A binder for this site on the DUF3253 domain-containing protein from Amycolatopsis faced a problem of mixed chemistry. Arginines and acidic residues lay among aliphatic side chains, a tryptophan and a glycine-containing loop, so the antibody Fv had to accommodate both signs of charge and nonpolar surface within one footprint.

Target sequence: MVITVTPGELNHRERAILRAVADGRGELLAGCEPDLAIDGGWCDRIAVARLIAGGWICAVRPARAGDRVPARITDVARSRLDIAPALTA

Starting Fv: VH: EVQLVESGGGLVKPGGSLRLSCAASGFTFSSSAMHWVRQTPEKRLEWVATIGTIDFNPYFPDSVKGRFTISRDNAKNSLYLQMNSLRAEDTAVYYCARVTRVGFGRPYYVMDVWGQGTTVTVSS VL: DIVMTQTPLSLSVTPGQPASISCKSSQRLLTSTGRNYLNWYLQKPGQSPQLLIYYASNRYSGVPDRFSGSGSGTDFTLKISRVEAEDVGVYYCMQDRARPYTFGGGTKVEIK

Predicted starting complex, target first:
Amino acid sequence: MVITVTPGELNHRERAILRAVADGRGELLAGCEPDLAIDGGWCDRIAVARLIAGGWICAVRPARAGDRVPARITDVARSRLDIAPALTA
Amino acid sequence: EVQLVESGGGLVKPGGSLRLSCAASGFTFSSSAMHWVRQTPEKRLEWVATIGTIDFNPYFPDSVKGRFTISRDNAKNSLYLQMNSLRAEDTAVYYCARVTRVGFGRPYYVMDVWGQGTTVTVSS
Amino acid sequence: DIVMTQTPLSLSVTPGQPASISCKSSQRLLTSTGRNYLNWYLQKPGQSPQLLIYYASNRYSGVPDRFSGSGSGTDFTLKISRVEAEDVGVYYCMQDRARPYTFGGGTKVEIK
């Protein structure tokens, strides 16, 4: 089964999640069914699954099942969405 | 200053329903995840519900899942807990609590401010 | 569910003397990123709980430096270097590593 998610298919909720992750507000709970927390509150699992499967978000670094690690948007996702990088200053 | 004020508690018979409210002020409510936590007569603390900031995705422990509903109205700075099919073991003081980000670089999210509580008594 | 066990159940402390509270979890609260998802709360008489220590060892803003947290994994300790009258209340540890989030049974601290 191939799951394809293109930039034009992201709904407003998914885009809001991506912006929050790009701003450094996201934390992934790694595992078979990963969860994403934004601002310390958990997001809809279907939306999270779509964003992970579509290659939009990932963990900052490899994690074992059950670990909580910072989330980031992928470089491809940043390029496709033209989302400005986080401020360096 | 940050304040959370719960209301809506009272005496109710088993099987009944109550709706609790939590009025928030002094912070950007829409940017904070929120919890409900209850304290039993034996002074045990039990986490009851969480609601997020973006998609309002609720989470409940098994003890209340299917009976309780959590919601928020960001325009009114208000958090709600709808409690249905109440049981004697739901008797408790119910607190709302906000989650806030602390630290820099790698943020920490903690439950820092609690309201003063509203009492729910479920008794025949 | 992660079971949180606190000892002792109560303490009677002479003012100015130290106090120590233990919290043990049934599962590890330390993740591979180095965080221990263990928090400490104080509930003073007639008040709601207030945050003292987050992630095992970090004092929350405004908390006096006589409070310190230590430990890792499954064994955690809250220490009060010099107990004051305002420190009376019930102390709870809490884990937020995994849902459902759970609290210890509490440790009552009294002045004698």

None of these binders was made or assayed, and every structure and outcome is a prediction. Numbering runs sequentially along each chain, without an antibody scheme. Each variant was built on the running best, initially the starting Fv, and compared with it.

Predicted affinity after heavy-chain Ile54Met was sharply reduced. In CDR-H2, the isoleucine had rested against a nonpolar patch formed by target Ala16, Ile17 and Ile38, whereas the methionine variant could not be placed reliably. Methionine is also hydrophobic, but longer and more flexible, which suggests that the patch needed a particular shape as well.

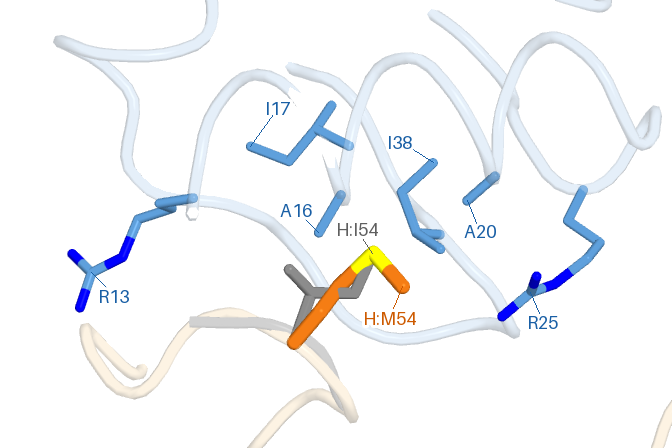
Heavy-chain Ile54Met is shown near target Ala16, Ile17 and Ile38, with the old side chain gray, the new one orange and target residues blue. Throughout, dashed lines are the polar contacts of just the one model drawn; only those that persist from model to model count as bonds in the text.

The variant combining heavy-chain Ala33Lys and light-chain Thr33Glu was predicted to bind far less tightly than the running best. The CDR-H1 alanine had just grazed target Asp39, Gly40 and Gly41, and the CDR-L1 threonine had leaned on target Val69. No dependable binding geometry emerged. Lysine may have crowded the target loop, or glutamate may have been ill suited to a valine neighbour, but the two effects could not be separated.

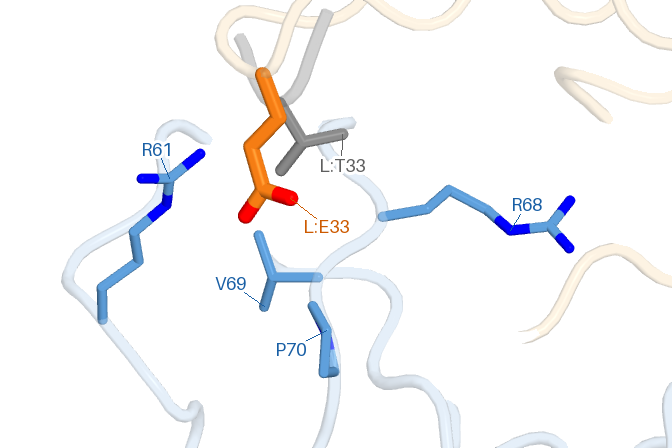
Light-chain Thr33Glu is overlaid on the earlier design's pose, beside target Arg61, Arg68, Val69 and Pro70.

With light-chain Tyr37Arg, modelled engagement with the target faded badly. This CDR-L1 tyrosine had done two jobs, hydrogen bonding to target Glu27 and lying against target Arg68. An arginine could in principle pair with the glutamate, but the model settled on no convincing arrangement. Replacing an aromatic ring with a positive charge beside target Arg68 was a plausible cause.

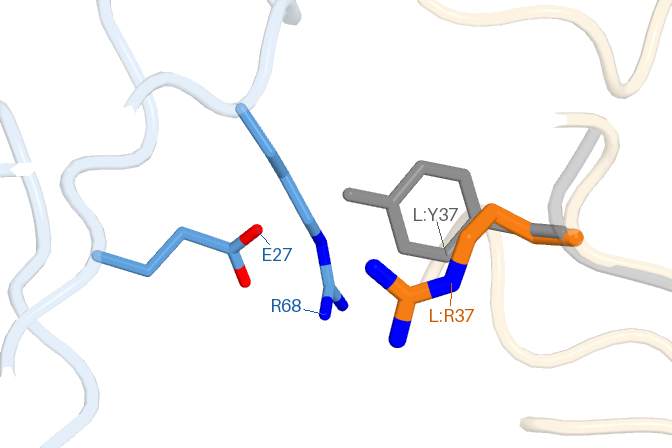
Light-chain Tyr37Arg is shown with target Glu27 and Arg68.

The model indicated that light-chain Thr33Gln left the interface about as strong as before. Glutamine lay against target Val69 just as threonine had, so this contact seemed to accept neutral polar side chains of different lengths. With nothing gained, the starting Fv remained the running best.

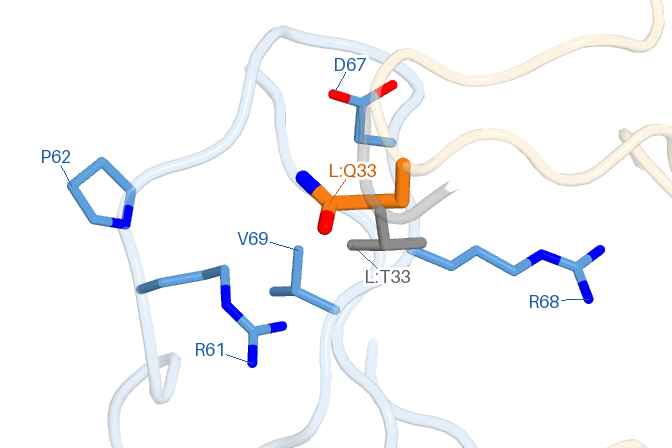
Light-chain Thr33Gln is shown near target Arg61, Asp67 and Val69.

Against the target, the light-chain Arg97Leu variant was predicted to perform better than the running best. The CDR-L3 arginine had formed a salt bridge with target Asp67 and a hydrogen bond to the backbone of target Gly66. Leucine gave up both, but packed against target Arg68 and hydrogen bonded to it through its own backbone. An arginine offers considerable hydrocarbon surface, and covering that of the target without bringing in another positive charge may have outweighed the lost salt bridge. The mutation was carried forward.

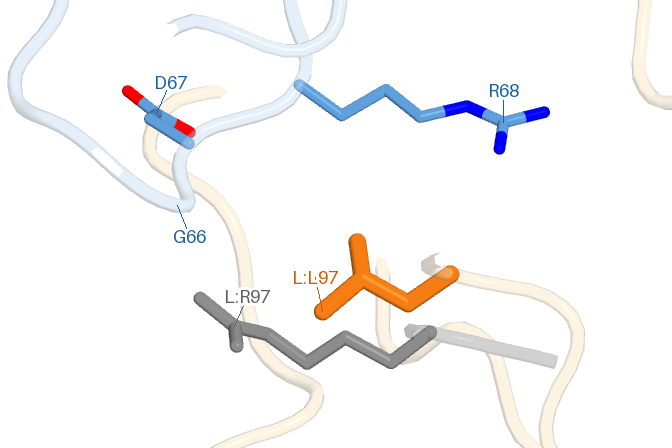
Light-chain Arg97Leu is shown with target Gly66, Asp67 and Arg68.

Computed affinity after light-chain Ala98Arg improved. The alanine, also in CDR-L3, had only brushed target Leu29, and the arginine made similarly glancing contact with target Leu29 and Gly66. These contacts did not explain the gain. The arginine joined light-chain Leu97 in the running best.

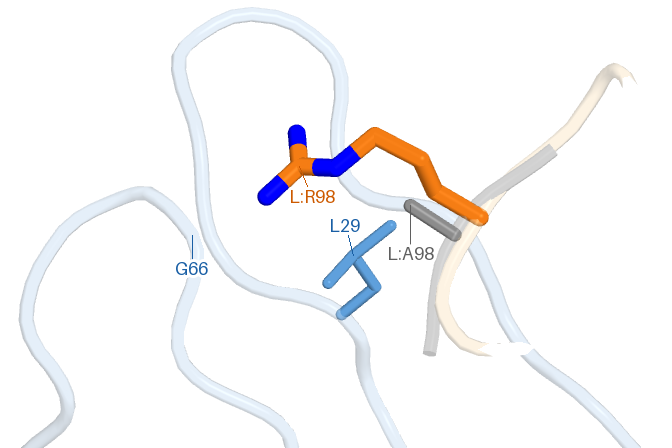
Light-chain Ala98Arg is shown beside target Leu29 and Gly66.

The light-chain Ser32Lys variant was expected to bind much less tightly than the running best. The CDR-L1 serine had held target Asp67 through both its hydroxyl and its backbone. Lysine kept the backbone bond, but its side chain reached to the backbone of target Pro62 and formed no salt bridge with the aspartate. A short, well-placed donor apparently mattered more than complementary charge, and new packing between heavy-chain Thr53 and target Asp39 did not compensate.

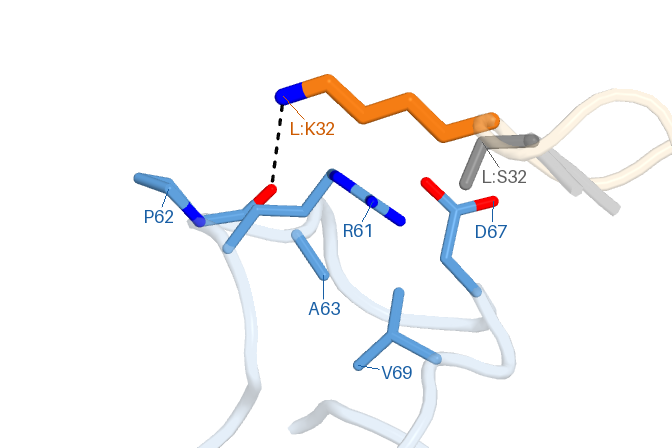
Light-chain Ser32Lys is shown with target Arg61, Pro62 and Asp67.

With light-chain Thr31Gln, predicted engagement weakened. The threonine had packed against target Arg68, while glutamine hydrogen bonded to that residue's backbone. Contacts appeared elsewhere, including a bond from light-chain Arg98 to the backbone of target Gly66, but light-chain Ser32 lost its backbone bond to target Asp67. The longer side chain may have shifted CDR-L1 at its neighbour's expense, and threonine was retained.

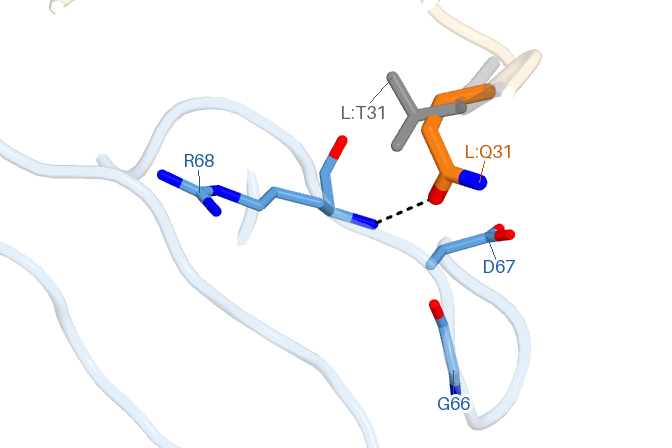
Light-chain Thr31Gln is shown alongside target Gly66, Asp67 and Arg68.

According to the model, heavy-chain Asn57His together with light-chain Arg99Leu strengthened the interface. In CDR-H2, histidine stayed against target Asp44 but dropped the asparagine's packing and hydrogen bond with target Cys43. Nearby heavy-chain Tyr59 now bonded to that cysteine's backbone and packed against target Trp42. In CDR-L3, leucine preserved the contact with target Trp42, while removing both a salt bridge to target Asp35 and a positive charge close to target Arg45.

Relief of that repulsion and a better seating of CDR-H2 were both plausible explanations, although neither mutation was tried alone. The pair was carried forward, despite losses that included the hydrogen bond from heavy-chain Thr53 to target Asp39 and the salt bridge from light-chain Arg35 to target Glu27.

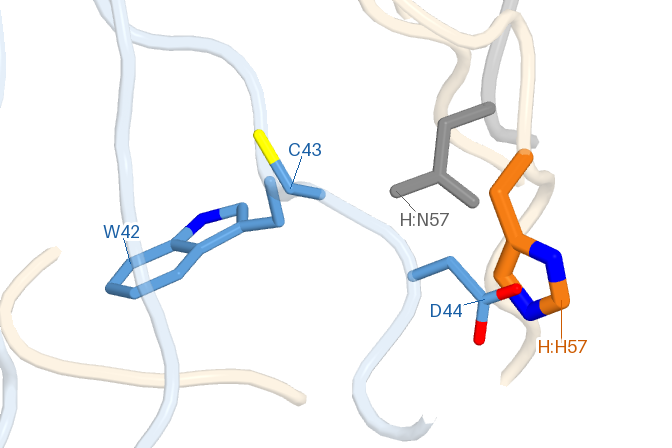
Heavy-chain Asn57His is shown with target Trp42, Cys43 and Asp44.

Predicted affinity after heavy-chain Asp55Glu was reduced. The CDR-H2 aspartate had sat against target Arg13 and Cys43 and hydrogen bonded to the backbone of target Asp44. Glutamate kept these contacts, but its extra methylene brought its charge close to the target Asp44 side chain. That repulsion probably outweighed the return of the polar contacts made by heavy-chain Thr53 and light-chain Arg35.

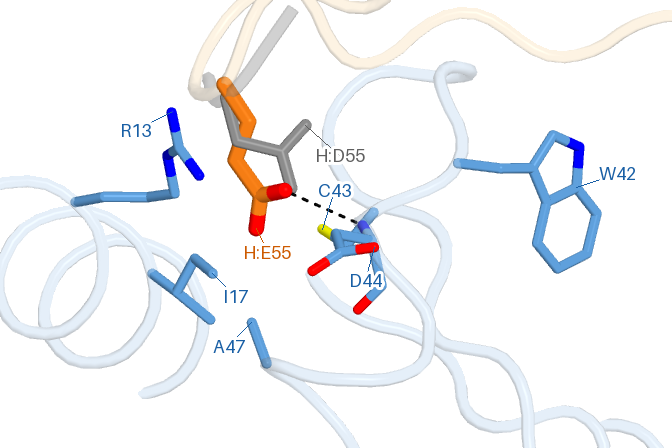
Heavy-chain Asp55Glu is shown among target Arg13, Cys43 and Asp44.

The light-chain Tyr37Trp variant was computed to bind far less tightly than the running best. Tryptophan touched target Glu27 and Arg68 but did not reproduce the tyrosine's hydrogen bond to the glutamate. Heavy-chain Arg106 lost its salt bridge to that glutamate as light-chain Arg35 regained one, and heavy-chain Tyr59 lost a bond to the backbone of target Arg45. Taken with the arginine variant, this suggested that the position needed both the size of tyrosine's ring and its hydroxyl.

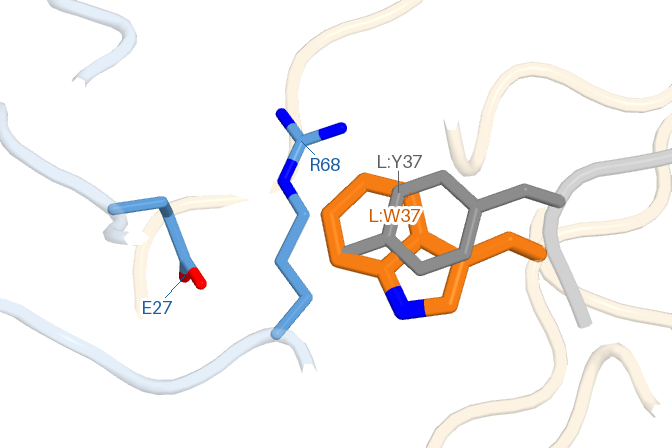
Light-chain Tyr37Trp is shown beside target Glu27 and Arg68.

With heavy-chain Asp55Tyr and light-chain Leu97Arg, modelled engagement fell steeply. The aspartate had fitted among target Arg13, Cys43 and Asp44, and the leucine had covered target Arg68, but the variant gave no trustworthy structure for comparison. Tyrosine may have been too bulky, and the arginine reversed an earlier gain, so the loss could not be assigned to either alone.

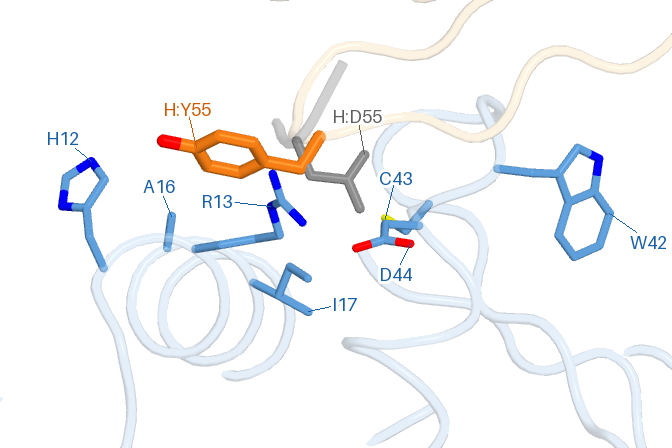
Heavy-chain Asp55Tyr is shown near target Arg13, Ile17, Cys43 and Asp44.

In the model, heavy-chain Ile54Asp greatly weakened the interface. Aspartate still touched target Ala16 but no longer reached target Ile17 or Ile38. Burying a carboxylate against hydrocarbon is costly, which probably compounded the lost packing. Polar contacts gained elsewhere, including one between heavy-chain Tyr59 and target Asp35, did not rescue the variant.

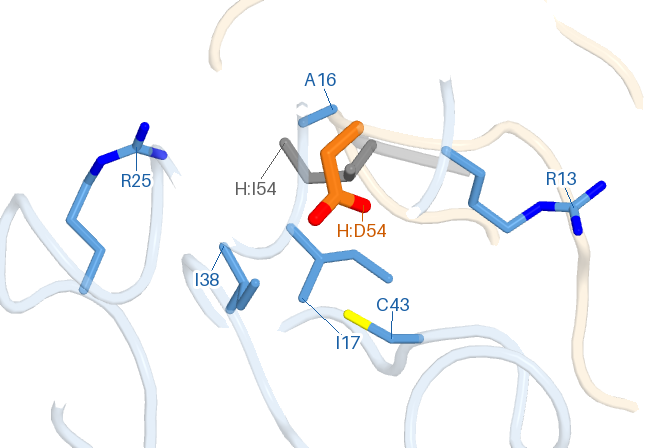
Heavy-chain Ile54Asp is shown with target Ala16, Ile17 and Ile38.

Against the target, the heavy-chain His57Arg variant was predicted to perform far worse than the running best. Arginine lay against target Asp44 as histidine had, without forming a salt bridge, and heavy-chain Asp55 gained packing on the same residue. The contacts did not account for so large a drop, though a long cation may have been awkward near target Arg45.

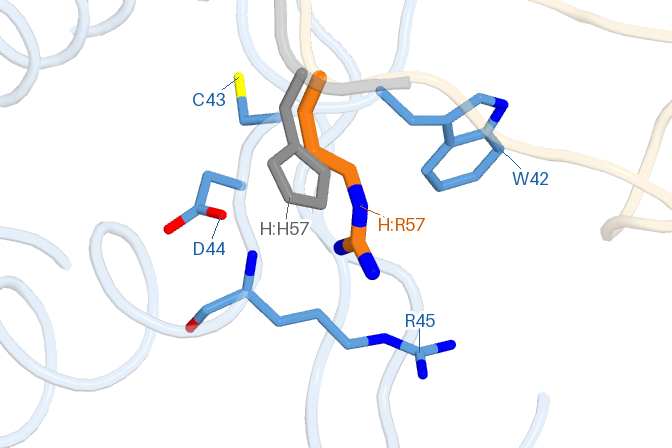
Heavy-chain His57Arg is shown alongside target Trp42, Cys43, Asp44 and Arg45.

Expected affinity after heavy-chain Asp55Ser was lower. Serine retained the contact with target Arg13 and the bond to the backbone of target Asp44, but lost touch with target Cys43. Although heavy-chain His57 gained a hydrogen bond to target Asp44, heavy-chain Tyr59 lost its packing on target Cys43 and its bond to the backbone of target Arg45. With glutamate apparently too long and serine too small, aspartate seemed to match the available space.

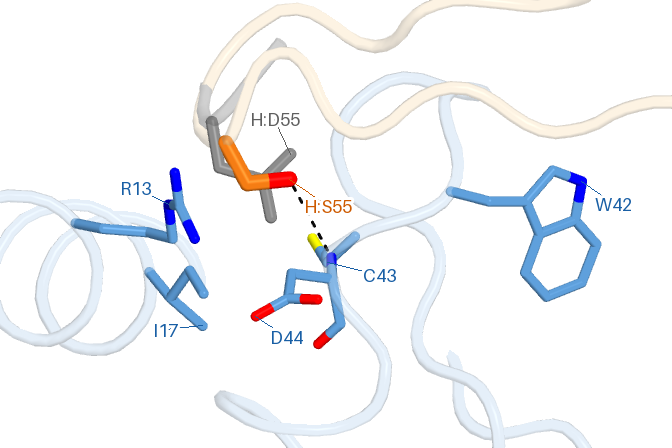
Heavy-chain Asp55Ser is shown with target Arg13, Cys43 and Asp44.

The variant carrying light-chain Asp96Ser and Leu97Arg was predicted to bind less tightly than the running best. Both CDR-L3 positions kept their backbone hydrogen bonds to target Arg68. The arginine, however, packed against target Gly66 and bonded to its backbone, abandoning the leucine's packing on target Arg68. This agreed with the earlier preference for leucine and pointed to its side chain as the reason, although a contribution from the serine could not be excluded.

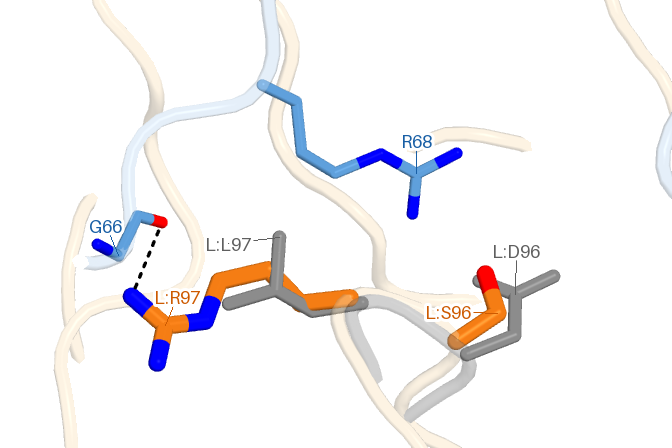
Light-chain Asp96Ser and Leu97Arg are shown with target Gly66 and Arg68.

With heavy-chain Ile54Phe and light-chain Leu99Gln, computed engagement dropped sharply. Phenylalanine covered target Ala16, Ile17 and Ile38 as isoleucine had and extended to target Ala20, while glutamine took the leucine's place against target Trp42. Salt bridges appeared elsewhere, but heavy-chain Tyr59 lost its bond to the backbone of target Arg45. The ring may have displaced CDR-H2, or the amide may have been a poorer partner for tryptophan. Either way, added contacts did not mean a better predicted fit.

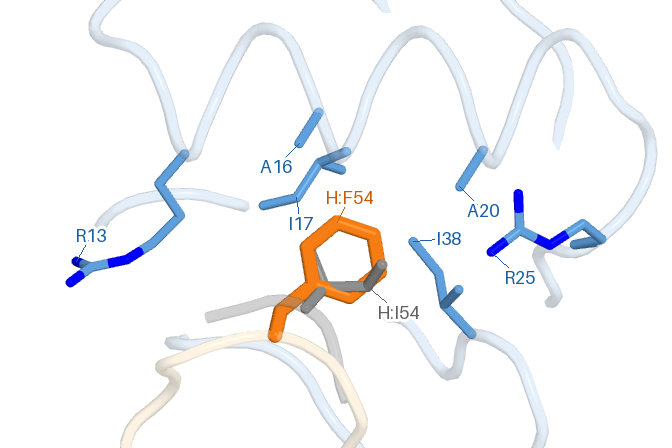
Heavy-chain Ile54Phe is shown against target Ala16, Ile17, Ala20 and Ile38.

The model indicated that heavy-chain Tyr109Gly severely weakened the interface. This CDR-H3 tyrosine had lain across target Asp39 and Gly40 and hydrogen bonded to the aspartate. Without it, the Fv had no well-defined position on the target. Glycine removed the whole side chain and may also have loosened CDR-H3, and the running best stayed as it was.

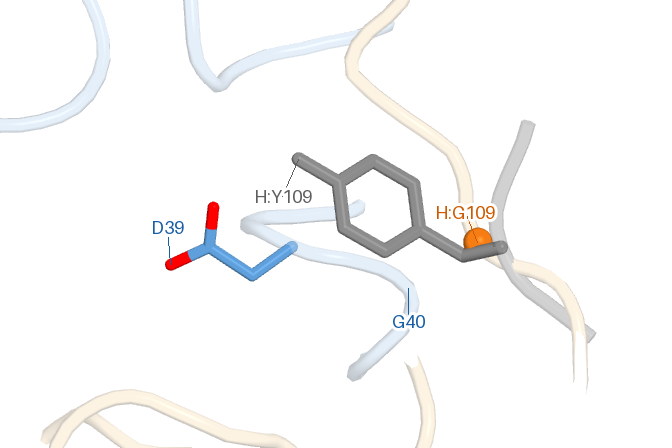
Heavy-chain Tyr109Gly is shown beside target Asp39 and Gly40.

The best design overall therefore carried heavy-chain Asn57His with light-chain Arg97Leu, Ala98Arg and Arg99Leu. It ranked far above the starting Fv in the predictions, and its interface was modelled with confidence.

Final Fv: VH: EVQLVESGGGLVKPGGSLRLSCAASGFTFSSSAMHWVRQTPEKRLEWVATIGTIDFHPYFPDSVKGRFTISRDNAKNSLYLQMNSLRAEDTAVYYCARVTRVGFGRPYYVMDVWGQGTTVTVSS VL: DIVMTQTPLSLSVTPGQPASISCKSSQRLLTSTGRNYLNWYLQKPGQSPQLLIYYASNRYSGVPDRFSGSGSGTDFTLKISRVEAEDVGVYYCMQDLRLPYTFGGGTKVEIK

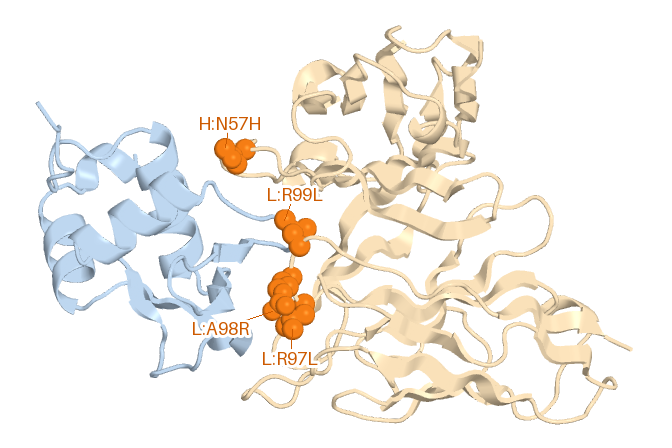
The whole final complex is shown with the target pale blue, the binder pale orange and the side chains that differ from the start as orange spheres.

On the heavy chain, the predictions favored a closely fitted CDR-H2. That meant a branched aliphatic Ile54 on the patch of target Ala16, Ile17 and Ile38, a short Asp55 at the backbone of target Asp44, and His57 and Tyr59 along the target stretch from Trp42 to Arg45. In CDR-H3, heavy-chain Tyr109 covered target Asp39 and Gly40, while heavy-chain Arg106 paired with target Glu27.

On the light chain, they favored surrounding target Arg68 with the uncharged side chains of Thr31, Tyr37 and Leu97, supported by backbone bonds from positions 96 and 97. The hydroxyls of light-chain Ser32 and Tyr37 suited target Asp67 and Glu27, respectively. Light-chain Leu99 against target Trp42 was favored in combination with heavy-chain His57, light-chain Arg98 helped for no evident structural reason, and light-chain position 33 tolerated glutamine.

The predictions argued against charge or a different hydrophobic shape at heavy-chain position 54, a longer or shorter side chain at heavy-chain position 55, and replacing either heavy-chain Tyr109 or light-chain Tyr37. They also disfavored long cations at heavy-chain position 57 and light-chain positions 32, 37 and 97, even though each lay near a target carboxylate. On this surface, where acids had arginines for neighbours, the model generally preferred snug packing and well-placed hydrogen bonds to additional salt bridges.